# A nanobody against a PRC-barrel domain protein

The binder covers a helical stretch and a neighbouring strand of a PRC-barrel domain containing protein from Bradyrhizobium erythrophlei. This surface mixes greasy side chains with charged and polar ones. All structures and binding outcomes here are computed, and none has been measured.

Target: MSASSNGDKRGMNILRELHAAEQDLVGRTVVLTDGTAGTIDDVFLDDEHGLRISIRGHEGRWPISTVKHIES

Starting nanobody: QVQLQESGGGLVQAGGSLRLSCAASAANFRLWLMGWYRQAPGKERAAAAAATSRGYTFAADSVKGRFTISRDNAKNTVYLQMNSLKPEDTAVYYCAAGGPSSDDFDYWGQGTQVTVSS

The predicted pose of the binder on its target:
């Protein structure tokens, strides 16, 4: 079985994506499509849903696709 | 400009442990992507372990459970704790860094040799 090289490449790609998302998003203020608003406090990546965010003071992890507006 | 300097390499018996250190000269070190790569003779350089600024980590399958990456932001230093070493871990180990505005490792140290004897 020689799949470990492909799995290592995938794991590193996930880590790079998380790094970029952390730098781009954490600390920014957002408004979601459901009206929820607040400061992004963490980011997450999973296989099925892609990038998700958590918002300070709110429970939940929202897909990035539910963001309506991001304060610059 | 970023400089990375590895230390802690050397000769060790199989089953032993080493801790590698990498001192970084980087502004806002706590925000950086940090990693350890290794290159054995005749092989391509490959990632061994890496960590994001928020603490998400990667470890290659071949080192999971044996190698642990950690960082001390106050000292601008990243570590690789290497336990249960095997002869196949023999390689030059490189510290690598990616800045806050980068999505990849752009800066590399000179490398430190780790040799594991049976």
């Amino acid at each position: 079985m020689s799949a470990s090289s492909n799995g290592d490449k995938r794991g590193m790609n996930i880590l790079r994506e998380l790094h970029a998302a952390e730098q781009d998003l954490v600390g920014r203020t957002v408004v979601l499509t459901d009206g929820t608003a607040g400061t992004i406090d963490d980011v997450f990546l999973d296989d099925e849903h892609g990038l998700r965010i958590s918002i300070r003071g709110h429970e939940g992890r929202w897909p990035i696709s539910t963001v309506k507006h991001i304060e610059s | 400009q970023v400089q990375l300097q590895e230390s802690g390499g050397g000769l060790v018996q199989a089953g032993g442990s080493l801790r590698l250190s990498c001192a970084a000269s980087a502004a806002n070190f706590r925000l950086w992507l940090m990693g350890w790569y290794r290159q054995a003779p005749g092989k391509e350089r490959a990632a061994a372990a890496a960590a994001t600024s928020r603490g998400y980590t990667f470890a290659a399958d071949s080192v999971k459970g044996r190698f642990t990456i950690s960082r001390d932001n106050a000292k601008n230093t990243v570590y690789l704790q290497m336990n249960s070493l095997k002869p196949e871990d023999t390689a030059v180990y490189y510290c690598a860094a990616g800045g806050p505005s980068s999505d990849d490792f752009d800066y590399w140290g000179q490398g430190t040799q780790v040799t594991v004897s049976s």

Numbering runs sequentially along each chain, without an antibody scheme. Mutations are always in the binder, and each step modifies the best design so far.

At the start, the binder's L33 in CDR1 and F58 in CDR2 lie against the target's L15. Other CDR2 residues reach target E22 and the strand around D42, while CDR3 meets target R16 and H19.

## CDR2 and its neighbouring loops

Step 1. Can T52V+T57M+F58W, all in CDR2, out-bind the starting design?

Prediction: No, it falls short. Valine resembles threonine in shape but has no hydroxyl, so position 52 loses its hydrogen bond to target E22 while gaining contact with L18. The larger W58 no longer touches target L15, and M57 finds no lasting partner. Either loss could contribute.

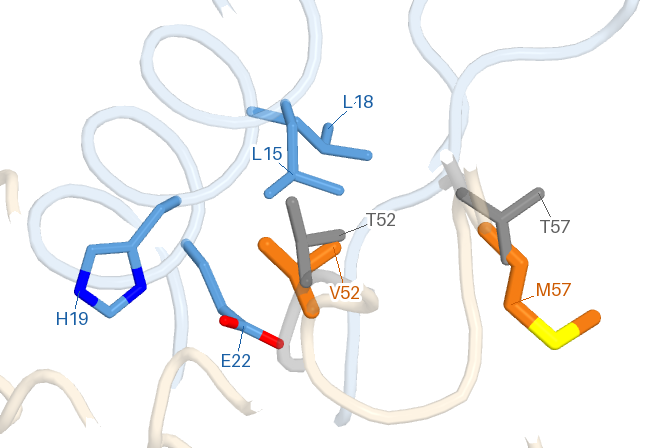
T52V and T57M near target L15, L18, H19 and E22, with the old binder laid onto the new pose, old side chains gray, new ones orange and target residues blue. These views use one predicted model apiece and draw its polar contacts as dashes; the text counts only contacts that most of the models share.

Step 2. Does Y56E+D104G bind more tightly or more loosely?

Prediction: More loosely. In CDR2, E56 still touches target L18 but lacks the tyrosine's hydrogen bond to the V43 backbone, and it brings negative charge toward an acidic strand. In CDR3, glycine removes the salt bridge from D104 to target R16.

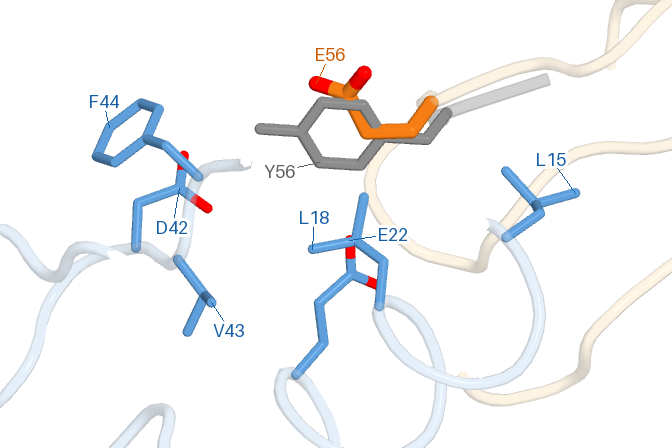
Y56E beside target L18, D42, V43 and F44.

Step 3. Does L31I+Y56H+G98H make the binder stick better?

Prediction: Yes, it improves binding, and these mutations carry forward. H56 keeps the tyrosine's contacts with target L18 and V43, adds contact with F44 and hydrogen bonds to D42. A compact, polar ring seems to suit this partly greasy, partly acidic spot.

In CDR1, I31 rests against target Q23, and its backbone bonds to H19 instead of Q23. In CDR3, H98 reaches target R16, which glycine did not. The gain belongs to the three together.

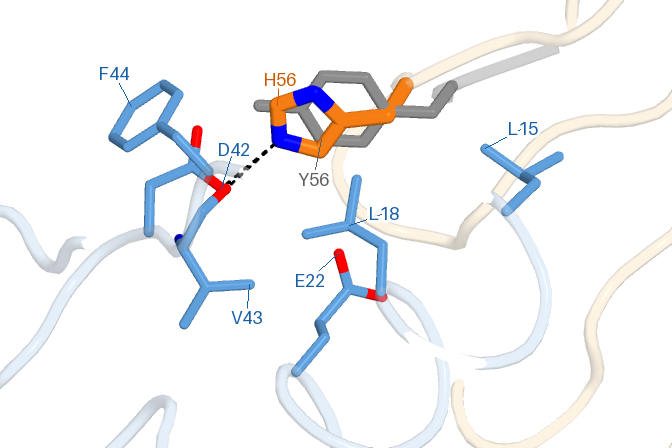
Y56H among target L18, D42, V43 and F44.

Step 4. Can L33M+R54E+H98R out-bind the best design so far?

Prediction: No, it ties, and is not kept. Flexible, nonpolar M33 preserves the leucine's contacts with target L15, R16 and H19, though not M12. In CDR2, E54 gives up the arginine's bonds to target D41 and D42, and R98 puts a positive charge beside target R16. Both look costly, but new contacts elsewhere, including binder F105 against target M12, may compensate.

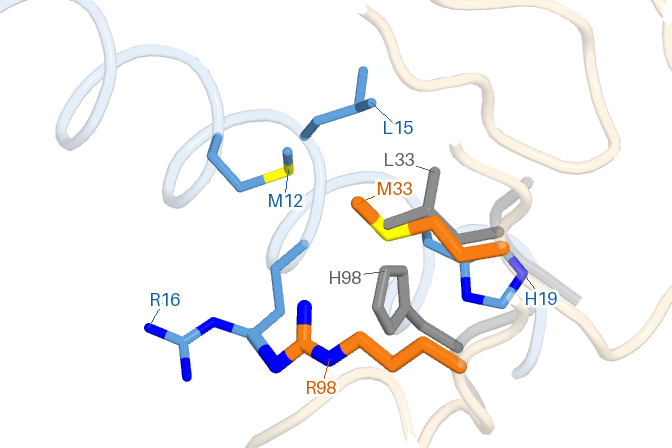
L33M and H98R near target M12, L15, R16 and H19.

Step 5. Is binding tighter or looser with R54K+P100K?

Prediction: Tighter, and both mutations carry forward. K54 keeps the arginine's contacts with target E22 and the D41 backbone, while its salt bridge moves from D42 to D41. In CDR3, P100 touched only target Q23, whereas K100 also lies along A20 and forms a salt bridge with D24. Each lysine meets an acidic partner, a plausible source of their joint gain.

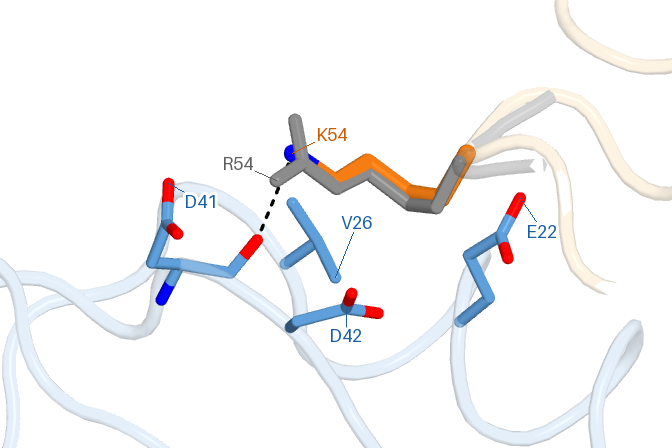
R54K beside target E22, V26, D41 and D42.

## The helix face from M12 to E22

Step 6. Does L33F+S53H+F58H strengthen the grip on the target?

Prediction: No, it makes binding worse. F33 adds contact with target M12 but loses the backbone hydrogen bond to H19. The more polar H58 bonds to the target's D8 backbone and leaves L15, perhaps a poor trade on a greasy patch. In CDR2, H53 simply keeps the serine's backbone bond to target E22.

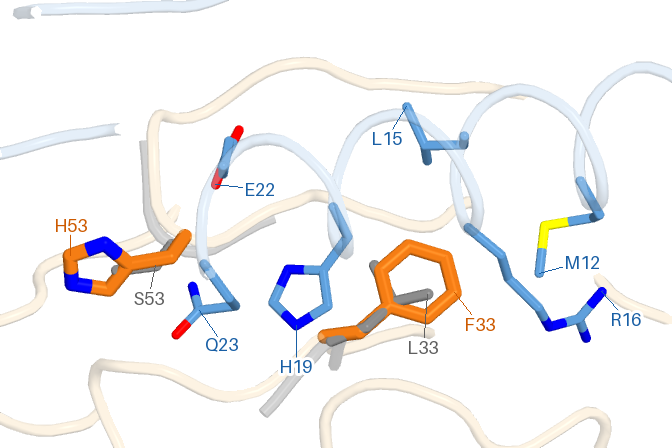
L33F and S53H near target M12, L15, H19 and E22.

Step 7. Can the CDR2 variant A50E+T52M+S53Q beat the best design so far?

Prediction: No, it falls short. E50 gains a salt bridge with target R16 but gives up the alanine's contact with M12. M52 touches more of the helix yet cannot replace the threonine's hydrogen bond to target E22, and the backbone bonds from binder positions 53 and 54 to E22 vanish too. That polar network may be worth more than the added contacts.

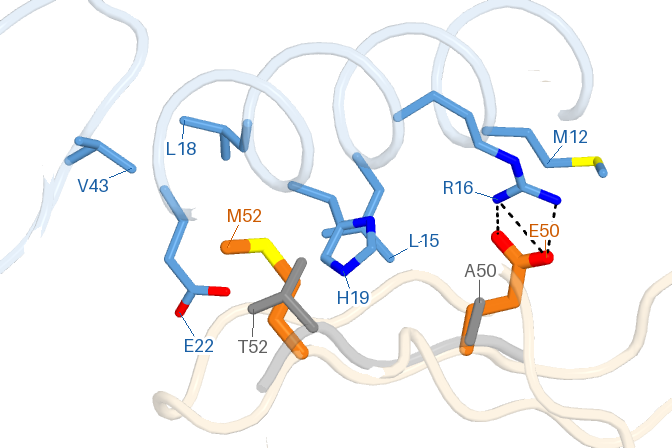
T52M and A50E near target M12, R16, L18 and E22.

Step 8. Which way does L33F+T57S move binding?

Prediction: Toward a looser hold. Position 57 only grazes target L15 with either side chain, so suspicion falls on F33. It keeps the leucine's contacts and adds target M12, but binder R30 loses its backbone bond to Q23. The ring may displace CDR1, though the contacts give no clear explanation.

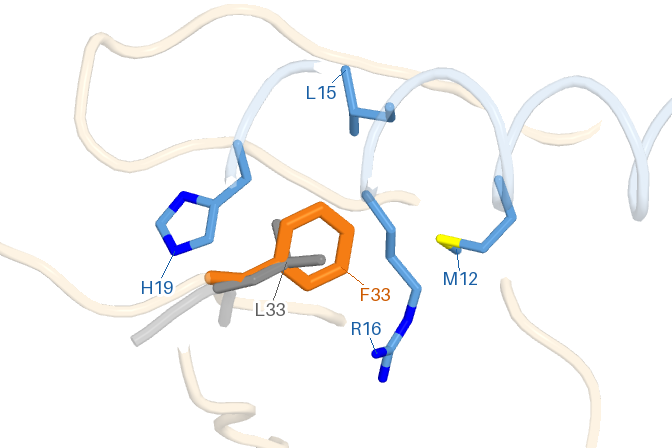
L33F against target M12, L15, R16 and H19.

## CDR1, CDR3 and the strand

Step 9. Does I31V+H98E help the binder stick?

Prediction: No, binding stays roughly where it was, and the variant is set aside. V31 keeps the backbone bond to target H19. H98 now only brushes the helix, whereas E98 forms a salt bridge with target R16, although binder L33 loses its bond to H19. Arginine at 98 also appeared in a tie, so charge here does not seem decisive.

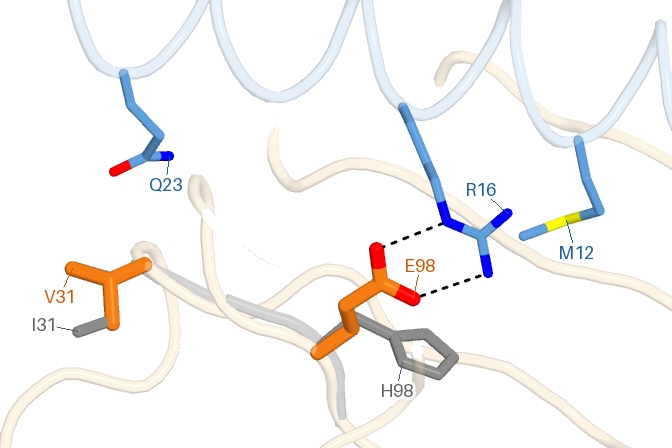
H98E and I31V with target M12, R16 and Q23.

Step 10. Can H56Y+K100G outdo the best design so far?

Prediction: No, it falls far short. The restored tyrosine still touches target L18 but shifts to L45, abandoning the histidine's contacts with D42, V43 and F44. Glycine cannot reach target D24 or cover A20 and Q23 as lysine did. CDR1 also loses its backbone bonds to target H19, suggesting that the disturbance spreads across the interface.

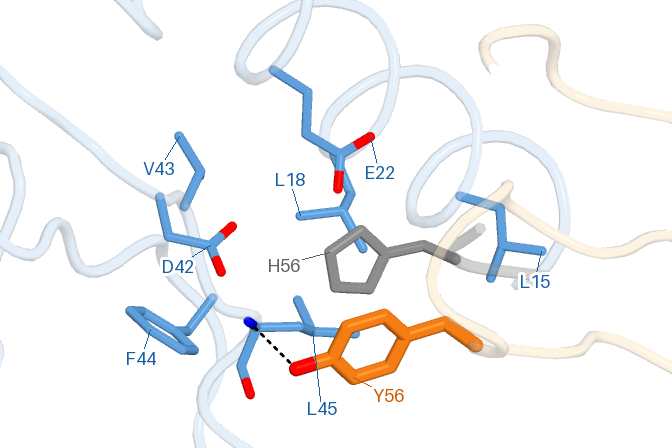
H56Y beside target L18, D42, V43, F44 and L45.

## Along the helix from D8 to Q23

Step 11. Does L33I+T52N+F58Y hold the target more tightly or more loosely?

Prediction: Much more loosely. The hydroxyl of Y58 bonds to target D8, but the ring loses L15. I33, branched close to its backbone, keeps the leucine's nonpolar contacts without the bond to target H19. N52 preserves the threonine's contacts, including the bond to target E22. These modest changes do not fully explain so large a drop.

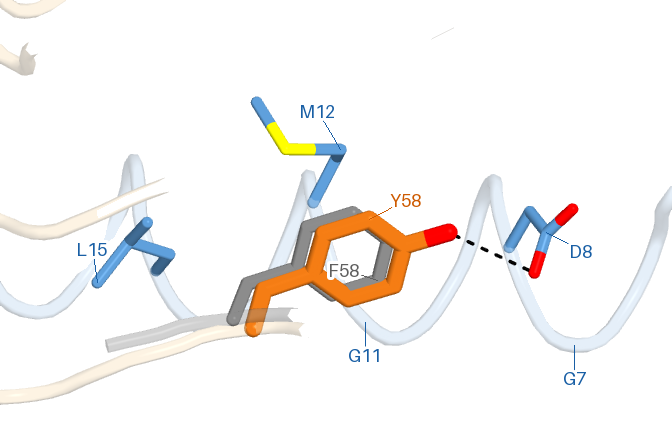
F58Y near target D8, G11, M12 and L15.

Step 12. Does S53L+T57S+F58N improve the hold?

Prediction: No, it weakens binding. L53 keeps the backbone bond to target E22, and S57 remains marginal. The clearest change is at 58, where the small, polar asparagine touches target G11 and L15 but no longer spans D8 and M12 as phenylalanine did.

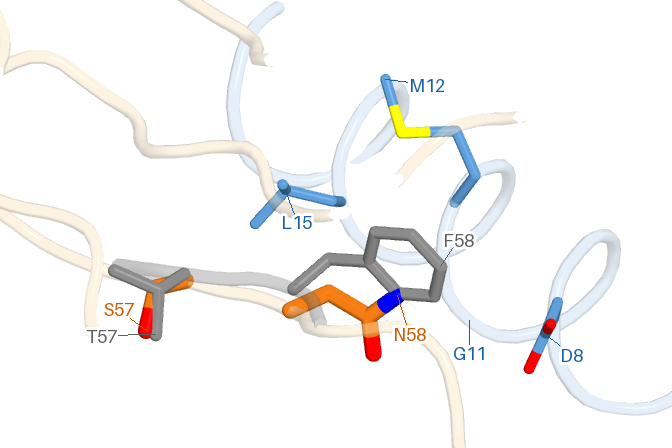
F58N and T57S near target D8, G11, M12 and L15.

Step 13. Can L33Y+S53R out-bind the best design so far?

Prediction: No, it trails by a wide margin. Y33 reaches target M12 but loses the backbone bond to H19, and binder R30 lets go of Q23. R53 keeps its backbone bond to target E22 without forming a salt bridge. Added bulk may be unsettling CDR1, as suspected with phenylalanine at 33.

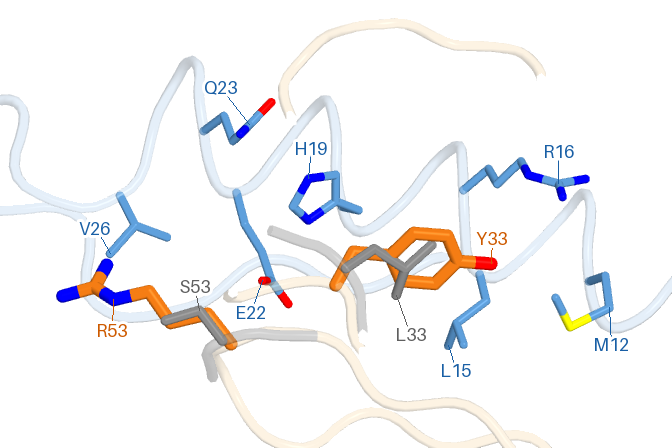
L33Y and S53R near target M12, L15, H19, E22 and Q23.

Step 14. Is the binding of I31F+L33N+T52P tighter or looser?

Prediction: Far looser, and the modelled complex is too uncertain for its contacts to be read. All three original residues hydrogen bonded to target H19 or E22. On chemical grounds, F31 adds bulk, N33 puts a polar group where leucine met target L15, and P52 removes a hydroxyl and constrains the backbone.

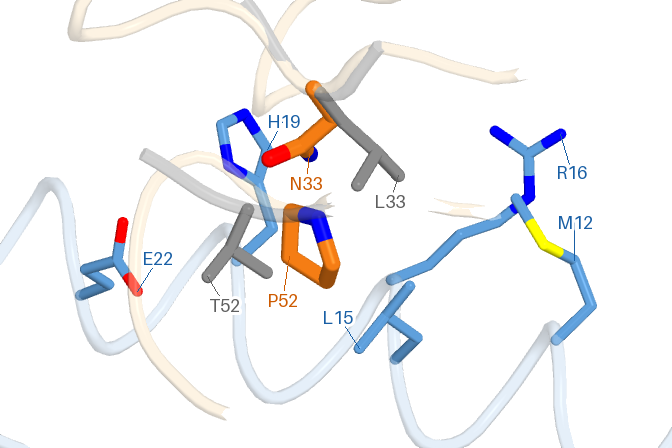
L33N and T52P near target L15, H19 and E22, with the variant laid onto the earlier design's pose.

Step 15. Does F58N+H98D make the binder stick better?

Prediction: No, binding gets worse. N58 again loses target D8 and M12. D98, shorter than the glutamate tried earlier, makes no lasting contact, and nearby K100 slips off target A20 and Q23. Two weaker variants now share F58N, which suggests, without isolating it, that the ring matters.

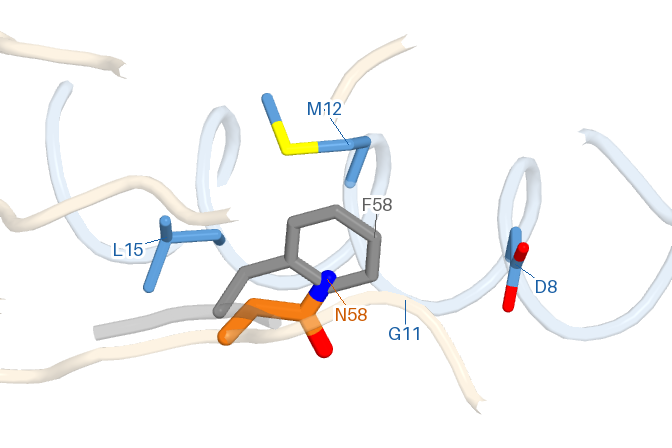
F58N beside target D8, G11, M12 and L15.

Step 16. Can R30I+W32I+H98W surpass the best design so far?

Prediction: No, it falls far behind, with no dependable placement on the target. In CDR1, R30 had bonded to target Q23 through its backbone, while W32, like H98 in CDR3, touched the helix only lightly. These residues may help shape the loops, but the contacts cannot establish the cause.

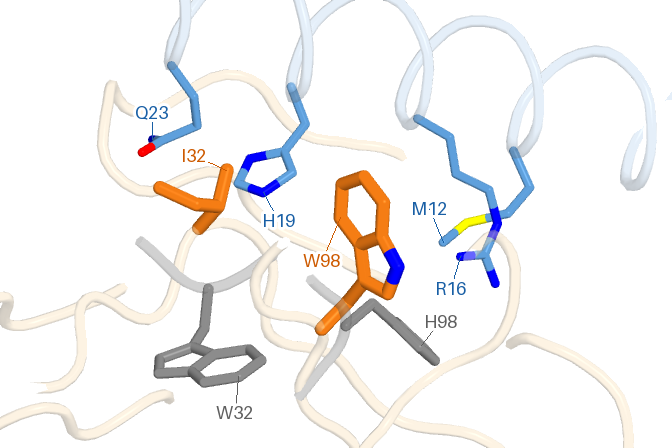
H98W and W32I near target M12, R16, H19 and Q23, with the variant laid onto the earlier design's pose.

## What this surface asks of a binder

The best design overall comes from step 5 and carries L31I+R54K+Y56H+G98H+P100K. It is predicted to bind far better than the start, with a confidently modelled interface.

Final nanobody: QVQLQESGGGLVQAGGSLRLSCAASAANFRIWLMGWYRQAPGKERAAAAAATSKGHTFAADSVKGRFTISRDNAKNTVYLQMNSLKPEDTAVYYCAAHGKSSDDFDYWGQGTQVTVSS

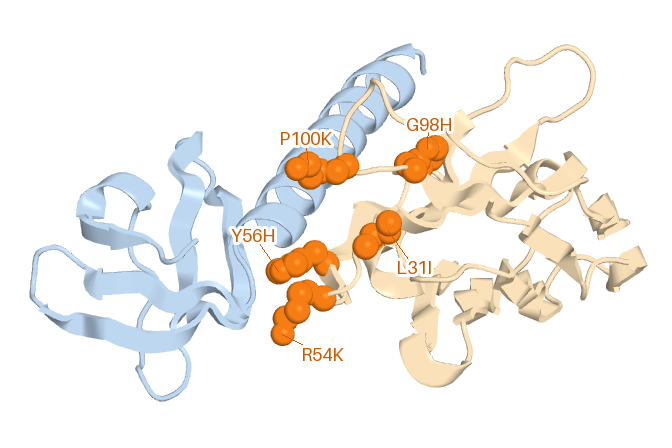
The whole final complex, with the target pale blue, the binder pale orange and side chains that differ from the start as orange spheres.

Because mutations came in groups, preferences at single positions are inferences. On the greasy helix face, the predictions favor leucine at binder position 33 against target L15, R16 and H19, with methionine apparently tolerated. They favor a small alanine at 50 against target M12, and phenylalanine at 58, the only residue tried there that spans D8, G11, M12 and L15.

Around that core, they favor threonine at 52 bonding to target E22, and histidine at 56 joining L18 to D42, V43 and F44. Lysines at 54 and 100 pair with target D41 and D24. Backbone bonds from CDR1 to target H19 and Q23, and from CDR2 to E22, complete the interface.

The predictions argue against aromatic rings at 33, replacing F58, losing the hydrogen bond at 52, and giving up H56 and K100 together. They also caution against adding a salt bridge to target R16 at the expense of contacts already in place.